Minibinder mutations against a four helix bundle protein

The target, a four helix bundle protein or one domain of it: MPFPFEKLDVYHRALSLVDEANKLSLTLKNNVPFSMLDQMNRAALSVPLNISEGCGRWGAKDHIHFFRISRGLVFELVPLIQILQKGGFINSITYQKIYGDLQAIAQMFTGLINSLERKLPVHAT

The starting 92-residue binder: SKSQRKAFLKLLEDFLKLMRKRRKLLRKAIDDDDDALFKRASSSFAAITEFFDKLADAAADGRVDEAQIDEYVDRFMNTPRFKEFSDDDDDD

Folding the sequences together gives this model.
Amino acid sequence: MPFPFEKLDVYHRALSLVDEANKLSLTLKNNVPFSMLDQMNRAALSVPLNISEGCGRWGAKDHIHFFRISRGLVFELVPLIQILQKGGFINSITYQKIYGDLQAIAQMFTGLINSLERKLPVHAT
Amino acid sequence: SKSQRKAFLKLLEDFLKLMRKRRKLLRKAIDDDDDALFKRASSSFAAITEFFDKLADAAADGRVDEAQIDEYVDRFMNTPRFKEFSDDDDDD
Repeated sequence: MPFPFEKLDVYHRALSLVDEANKLSLTLKNNVPFSMLDQMNRAALSVPLNISEGCGRWGAKDHIHFFRISRGLVFELVPLIQILQKGGFINSITYQKIYGDLQAIAQMFTGLINSLERKLPVHAT
Repeated sequence: SKSQRKAFLKLLEDFLKLMRKRRKLLRKAIDDDDDALFKRASSSFAAITEFFDKLADAAADGRVDEAQIDEYVDRFMNTPRFKEFSDDDDDD
């Protein structure tokens, strides 16, 4: 029986983002210090890891918290690749590909968060 | 240029360090169930990205060097908005 998070398209998209980040780091290894590349890779890897951790929690509130963390990591990667492009470390084709992937993933998280938020109880008055 | 490359690497280093501090604050806010801290740390993202975007443009135009980036980032982080970002690293 597959884990619940394996059924989420956003999880598989996040795994592809990790692969993209690893490939990008290999192209940058002679131009960007390892400690910075390591931080970039860890940020990308944390996206799917927070999805899986959220799915292992009880209740919609904890689920929402971890999806918000994952979306926040996706948001952080946007200005990161913009700095890399402005500095000439990545070309426009590479930038546009990664930017589009980040945009799609962020939209998926927003939809999932909104769906779960609609399930949260509101205090009765 | 080599000077511009050094400036961008400094900018990248400072951005990554700042984002790591922000992530620590967000996680602390969740762990402590501190919604106000979470909101403050979350709302800082737009100001940070705008500042680094403008600074990256200046670096691309050769208007700032590595030492100036270090100074501008320090000034930016010393505003009241970011006092919680340097709780453990608030020493001069």

The site is mostly helical. The binder's first helix lays Phe8, Leu9, Leu11, Leu12, Phe15 and Leu16 over a hydrophobic patch that includes target Met36, Pro79, Leu80 and Ile83. Binder Arg22 and Arg23 pair with target Glu76, while Asp53 and Asp57 on the binder's second helix pair with target Lys86.

All structures and outcomes here come from computation, not from an assay. Each variant is built on and compared with the template, the best design so far, and mutations are always in the binder.

With the starting design as the baseline, Phe45→Asn leaves predicted affinity about level. The ring rests on target Phe75, Glu76 and Pro79, whereas Asn only grazes the first two, and binder Arg23 loses its salt bridge. The ring looks dispensable, but the template stays.

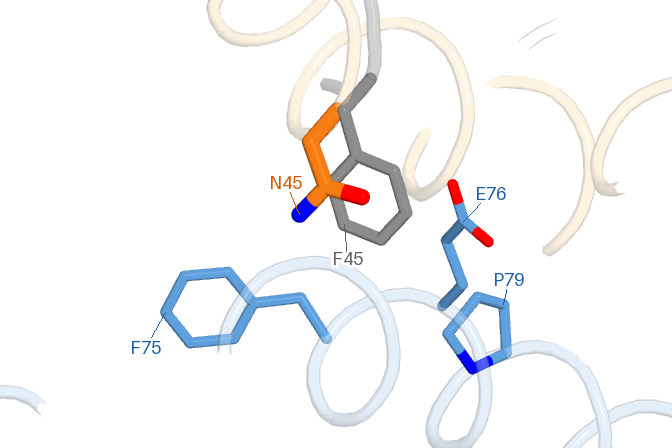
Phe45→Asn beside target Phe75, Glu76 and Pro79, with the old side chain gray, the new one orange and target residues blue. Dashes in these pictures mark polar contacts in a single prediction; the description keeps to bonds found in a majority of the models.

The Asp53→Trp variant loses on predicted affinity. A salt bridge to target Lys86 gives way to packing against Gln82 and Lys86, and binder Phe15 comes off target Ile83. The bulky indole may be disturbing the neighboring hydrophobic contacts.

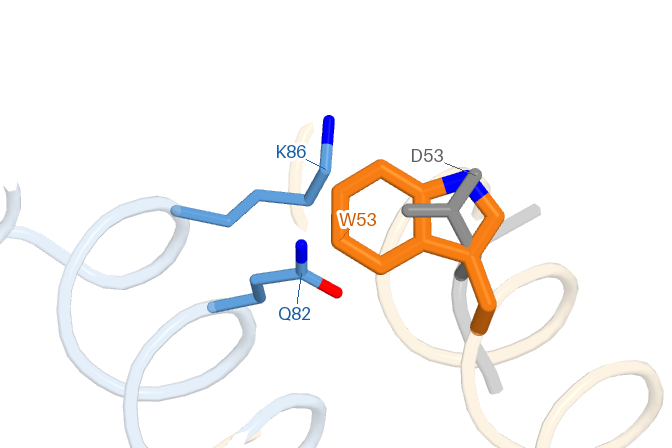
Asp53→Trp with target Gln82 and Lys86.

In silico, Leu11→Phe should lower affinity sharply. Both side chains lie against target Ile83, so the contacts don't explain the drop. Possibly a rigid ring fits this space less well than leucine.

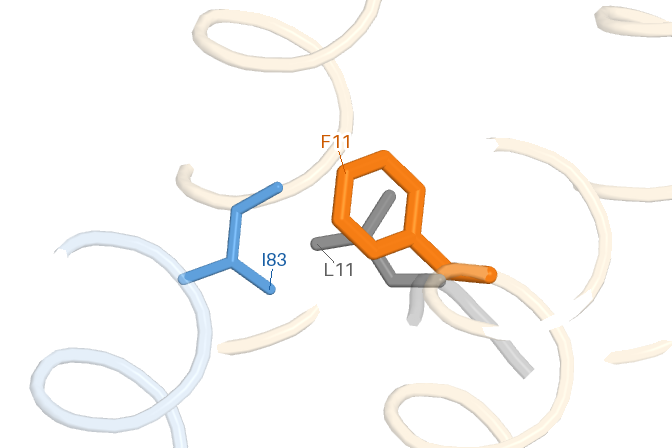
Leu11→Phe with target Ile83.

Asp89→Pro keeps modelled affinity near baseline and is not retained. Neither residue makes steady contact with the target from this binder loop, which probably explains the indifference.

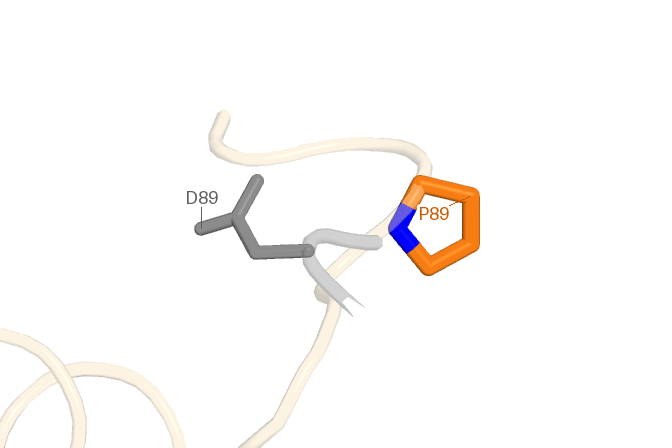
Asp89→Pro, with the old binder overlaid on the new pose and no target residue near enough to draw.

The Phe8→Tyr variant loses heavily on predicted affinity. Tyr keeps the packing on target Lys86 and Gly87, reaches Ile83 and hydrogen bonds to the Lys86 backbone. Those gains don't account for a loss, though the hydroxyl may be costly to accommodate here.

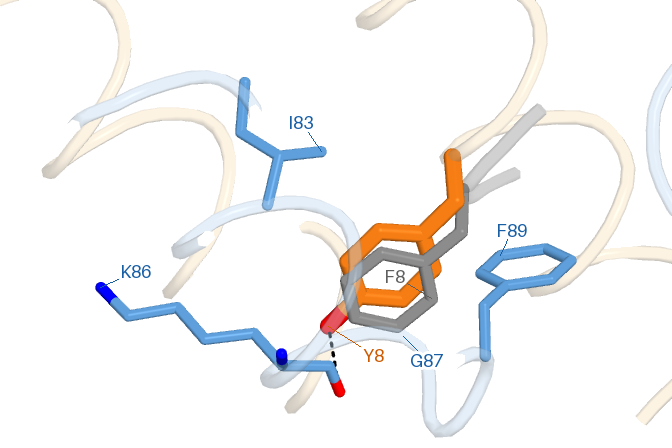
Phe8→Tyr with target Ile83, Lys86, Gly87 and Phe89.

Together, Phe8→Gln, Arg22→Val, Arg23→Lys and Phe52→Met should lower computed affinity sharply. The complex can't be placed reliably, so there are no new contacts to read. The set removes the ring against target Lys86 and Gly87, both arginines paired with Glu76, and a ring that only brushes Ile83. No one mutation can be blamed.

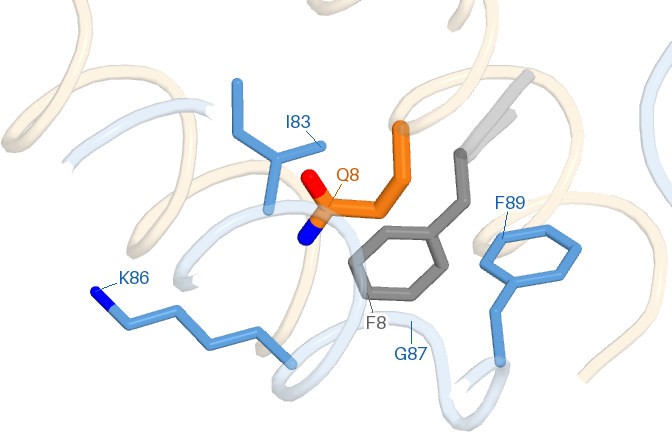
Phe8→Gln, one mutation of the set, with target Ile83, Lys86, Gly87 and Phe89.

With the template as the baseline, Ser42→Glu raises predicted affinity. Serine has no steady partner, while the longer, negatively charged glutamate forms a salt bridge with target Arg68. The gain probably comes from adding that pair without giving up a contact. This variant becomes the template.

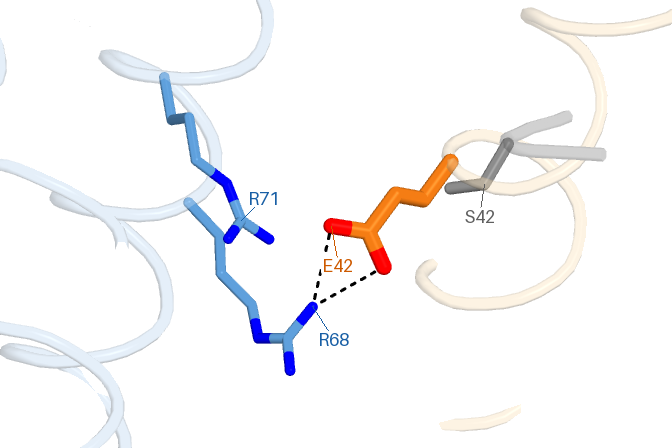
Ser42→Glu with target Arg68 and Arg71.

Against the new template, Leu11→Tyr loses by a wide margin on predicted affinity. Tyr still touches target Ile83, but binder Phe45 and Thr49 both leave target Pro79. Taken with the Phe result, this suggests that an aromatic ring is a poor fit at position 11.

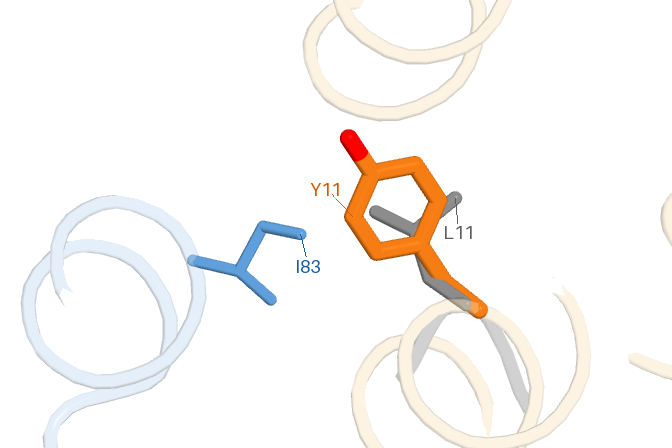
Leu11→Tyr with target Ile83.

In silico, Phe15→Ser should lower affinity. The ring covers target Pro79, Leu80 and Ile83, and serine barely reaches the latter two. Binder Leu12 picks up target Met40, but Thr49 loses Pro79. A small polar side chain presumably leaves this greasy surface poorly covered.

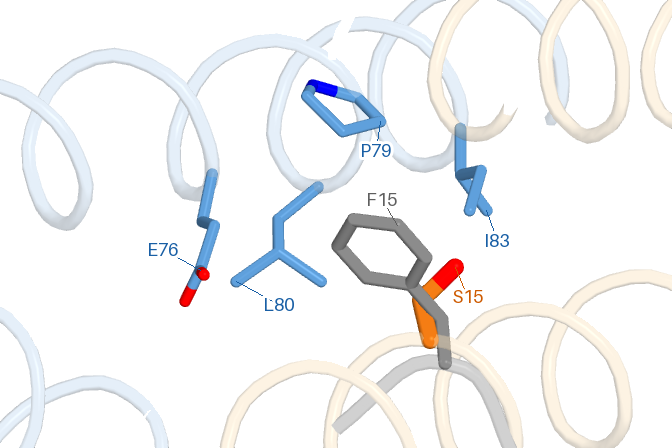
Phe15→Ser with target Glu76, Pro79, Leu80 and Ile83.

Asp57→Ser holds predicted affinity around baseline. The salt bridge to target Lys86 becomes a hydrogen bond, so the charge seems unnecessary. The template keeps Asp.

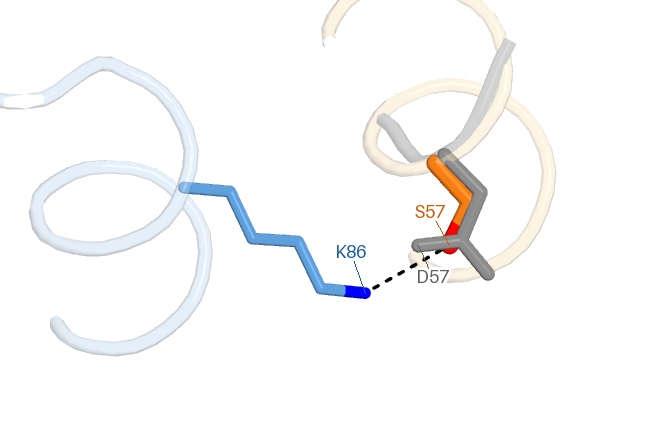
Asp57→Ser with target Lys86.

The Thr49→Gly variant ties on modelled affinity and is set aside. Threonine leans on target Pro79 and glycine has no lasting contact, which suggests this packing contributes little.

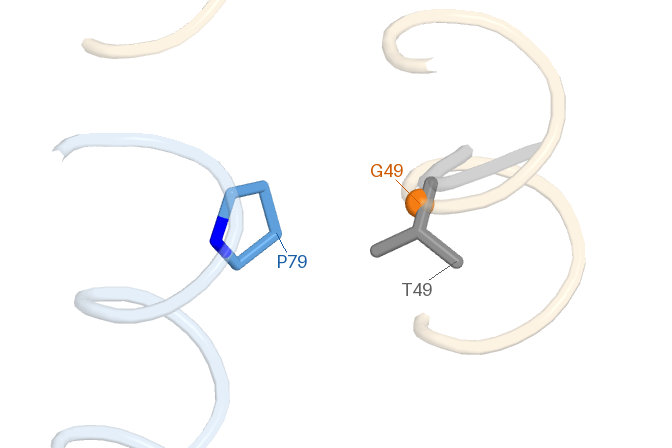
Thr49→Gly with target Pro79.

Combined, Leu12→Met, Leu16→Asn, Met19→Ala and Phe38→Met should lower affinity in silico. Position 12 keeps target Met36 but trades Leu80 for Ile83 and Leu84. Position 16 gives up Met36, Met40 and Leu80, retaining only Gln39. Binder Ala19 still meets target Glu76, but position 38 lets go of His65, Arg68 and Ile69, and binder Glu42 loses its salt bridge. Reduced hydrophobic cover is a plausible cause, though the mutations can't be separated.

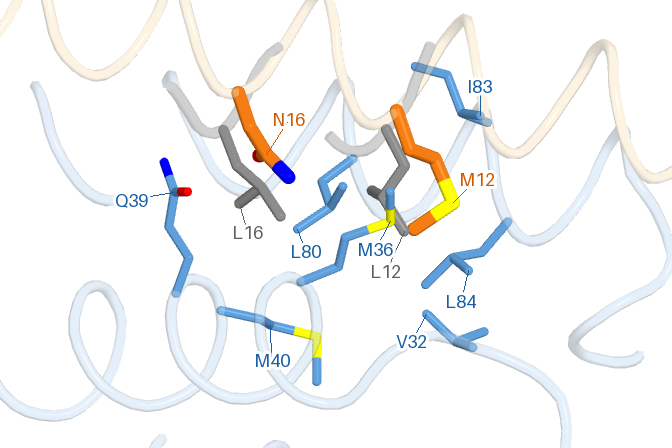
Leu12→Met and Leu16→Asn with target Met36, Gln39, Met40, Leu80, Ile83 and Leu84.

Relative to the template, Leu12→Lys greatly lowers predicted affinity. Lysine keeps target Met36 and Leu80, adds Leu84 and hydrogen bonds to the Met36 backbone, while binder Phe15 slips off target Leu80 and Ile83. One hydrogen bond is probably poor payment for putting a charge among hydrophobic side chains.

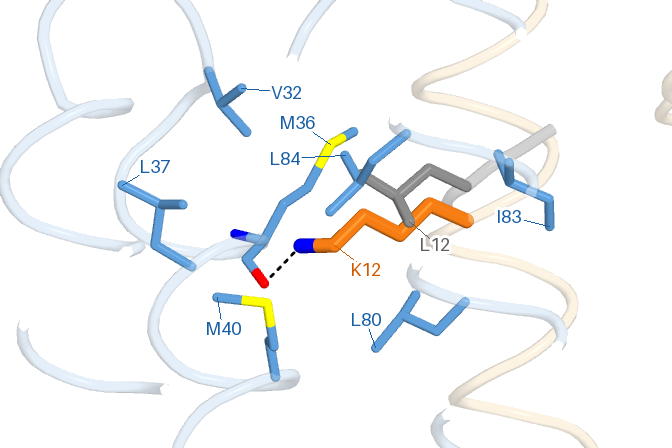
Leu12→Lys with target Met36, Leu80, Ile83 and Leu84.

The Asp57→Ile variant ties on computed affinity, leaving the template unchanged. Isoleucine hardly reaches target Lys86, so even a polar partner seems optional here, perhaps because binder Asp53 still pairs with that lysine.

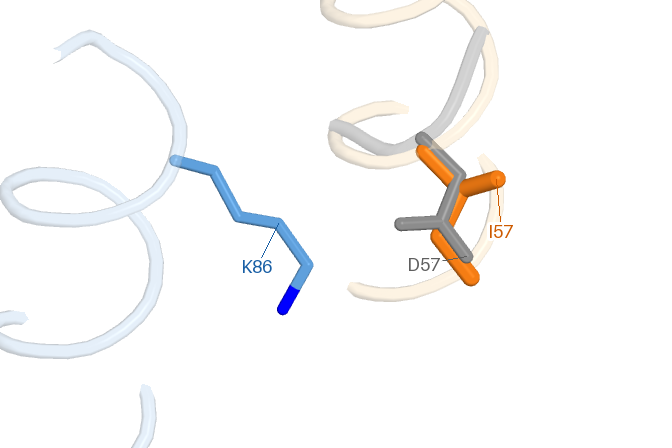
Asp57→Ile with target Lys86.

In silico, the set of Leu9→Trp, Leu12→Ile, Ile30→Ser and Ala60→Leu should lower affinity substantially. Trp keeps leucine's partners, target Val32, Pro33, Met36 and Phe89, and position 12 swaps Leu80 for Ile83. Position 30 hydrogen bonds to target His65 but abandons Phe66 and Ile69. Binder Leu60 settles against target Lys86 and Gly87 as binder Phe8 loses Lys86. Crowding and lost hydrophobic contact may both contribute, and neither is isolated.

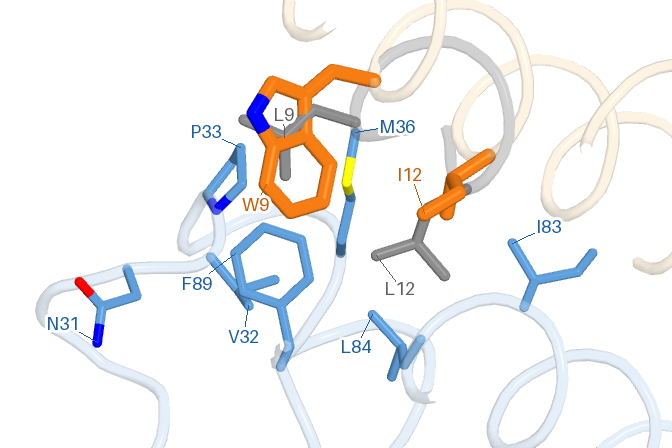
Leu9→Trp and Leu12→Ile with target Val32, Pro33, Met36, Ile83 and Phe89.

Met19→Ala, Phe38→Met, Phe45→Gln and Asp53→Val together keep predicted affinity near baseline, and none is carried forward. Binder Ala19 stays on target Glu76, Met38 only skims Arg68, and Gln45 holds Phe75 and Glu76 without Pro79. Binder Val53 trades the salt bridge for packing on target Pro79 and Gln82. The tie hints that the earlier set sharing Ala19 and Met38 suffered from its changes at 12 and 16, and that Trp53's trouble was bulk more than lost charge.

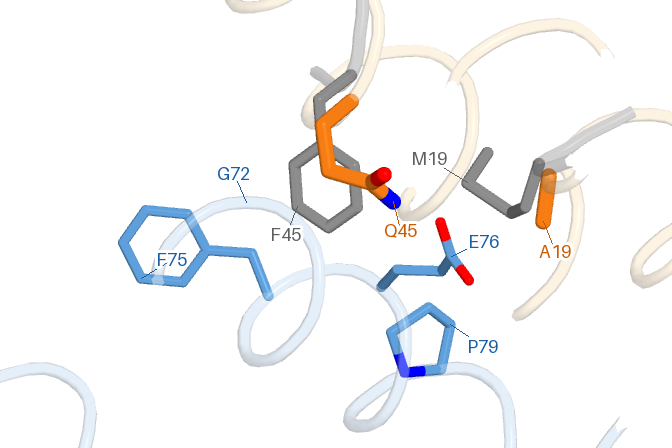
Phe45→Gln and Met19→Ala with target Gly72, Phe75, Glu76 and Pro79.

Against the template, the variant with Arg20→Lys, Phe45→Gln, Thr49→Gly and Asp53→Val wins on predicted affinity and is adopted. Position 20 has no steady contact in either design. Binder Gln45 packs against target Phe75 and Glu76 and hydrogen bonds to the Phe75 backbone, Gly49 just grazes Pro79, and Val53 sits on Pro79 and Lys86. Binder Phe8 and Ala56 gain target Ile83, Ala56 also meets Lys86, and Leu12 loses Leu80. Smaller side chains may let the second helix seat more closely, but the credit belongs to the set.

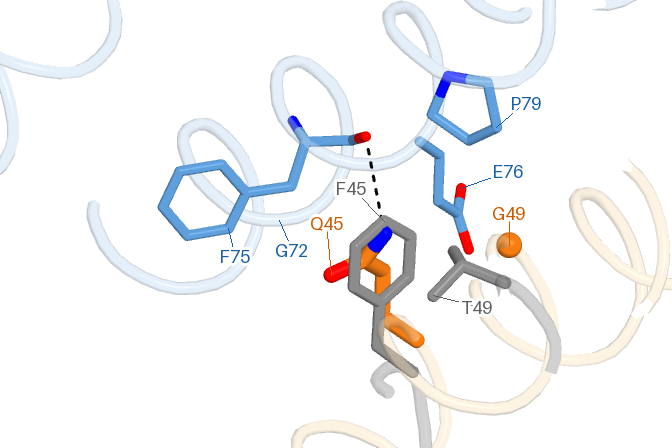
Phe45→Gln and Thr49→Gly with target Gly72, Phe75, Glu76 and Pro79.

The best design overall carries Arg20→Lys, Ser42→Glu, Phe45→Gln, Thr49→Gly and Asp53→Val. It has a confidently modelled interface and is predicted to bind better than the start: SKSQRKAFLKLLEDFLKLMKKRRKLLRKAIDDDDDALFKRAESSQAAIGEFFVKLADAAADGRVDEAQIDEYVDRFMNTPRFKEFSDDDDDD

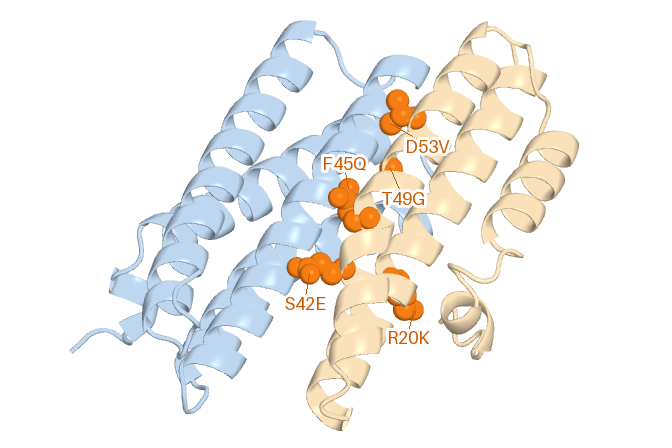
The final complex, with the target pale blue, the binder pale orange and side chains that differ from the start as orange spheres.

For this target, the predictions favor a hydrophobic first helix over Met36, Pro79, Leu80 and Ile83. Keep binder Phe8, Leu11, Leu12 and Phe15, and probably Leu9, Leu16 and Ile30, although those change only in combination. Avoid a hydroxyl on the ring at 8, aromatics at 11, lysine at 12 and serine at 15.

Around that core, they favor a glutamate at binder position 42 facing target Arg68. The final model also pairs binder Arg22, Arg27 and Asp35 with target Glu76, Glu53 and Lys61, respectively, though none is tested alone. Binder positions 45, 49 and 57 are forgiving, and position 53 accepts Asp or Val but disfavors Trp. The preferred second helix combines Gln45, Gly49 and Val53, alongside Lys20 on the first.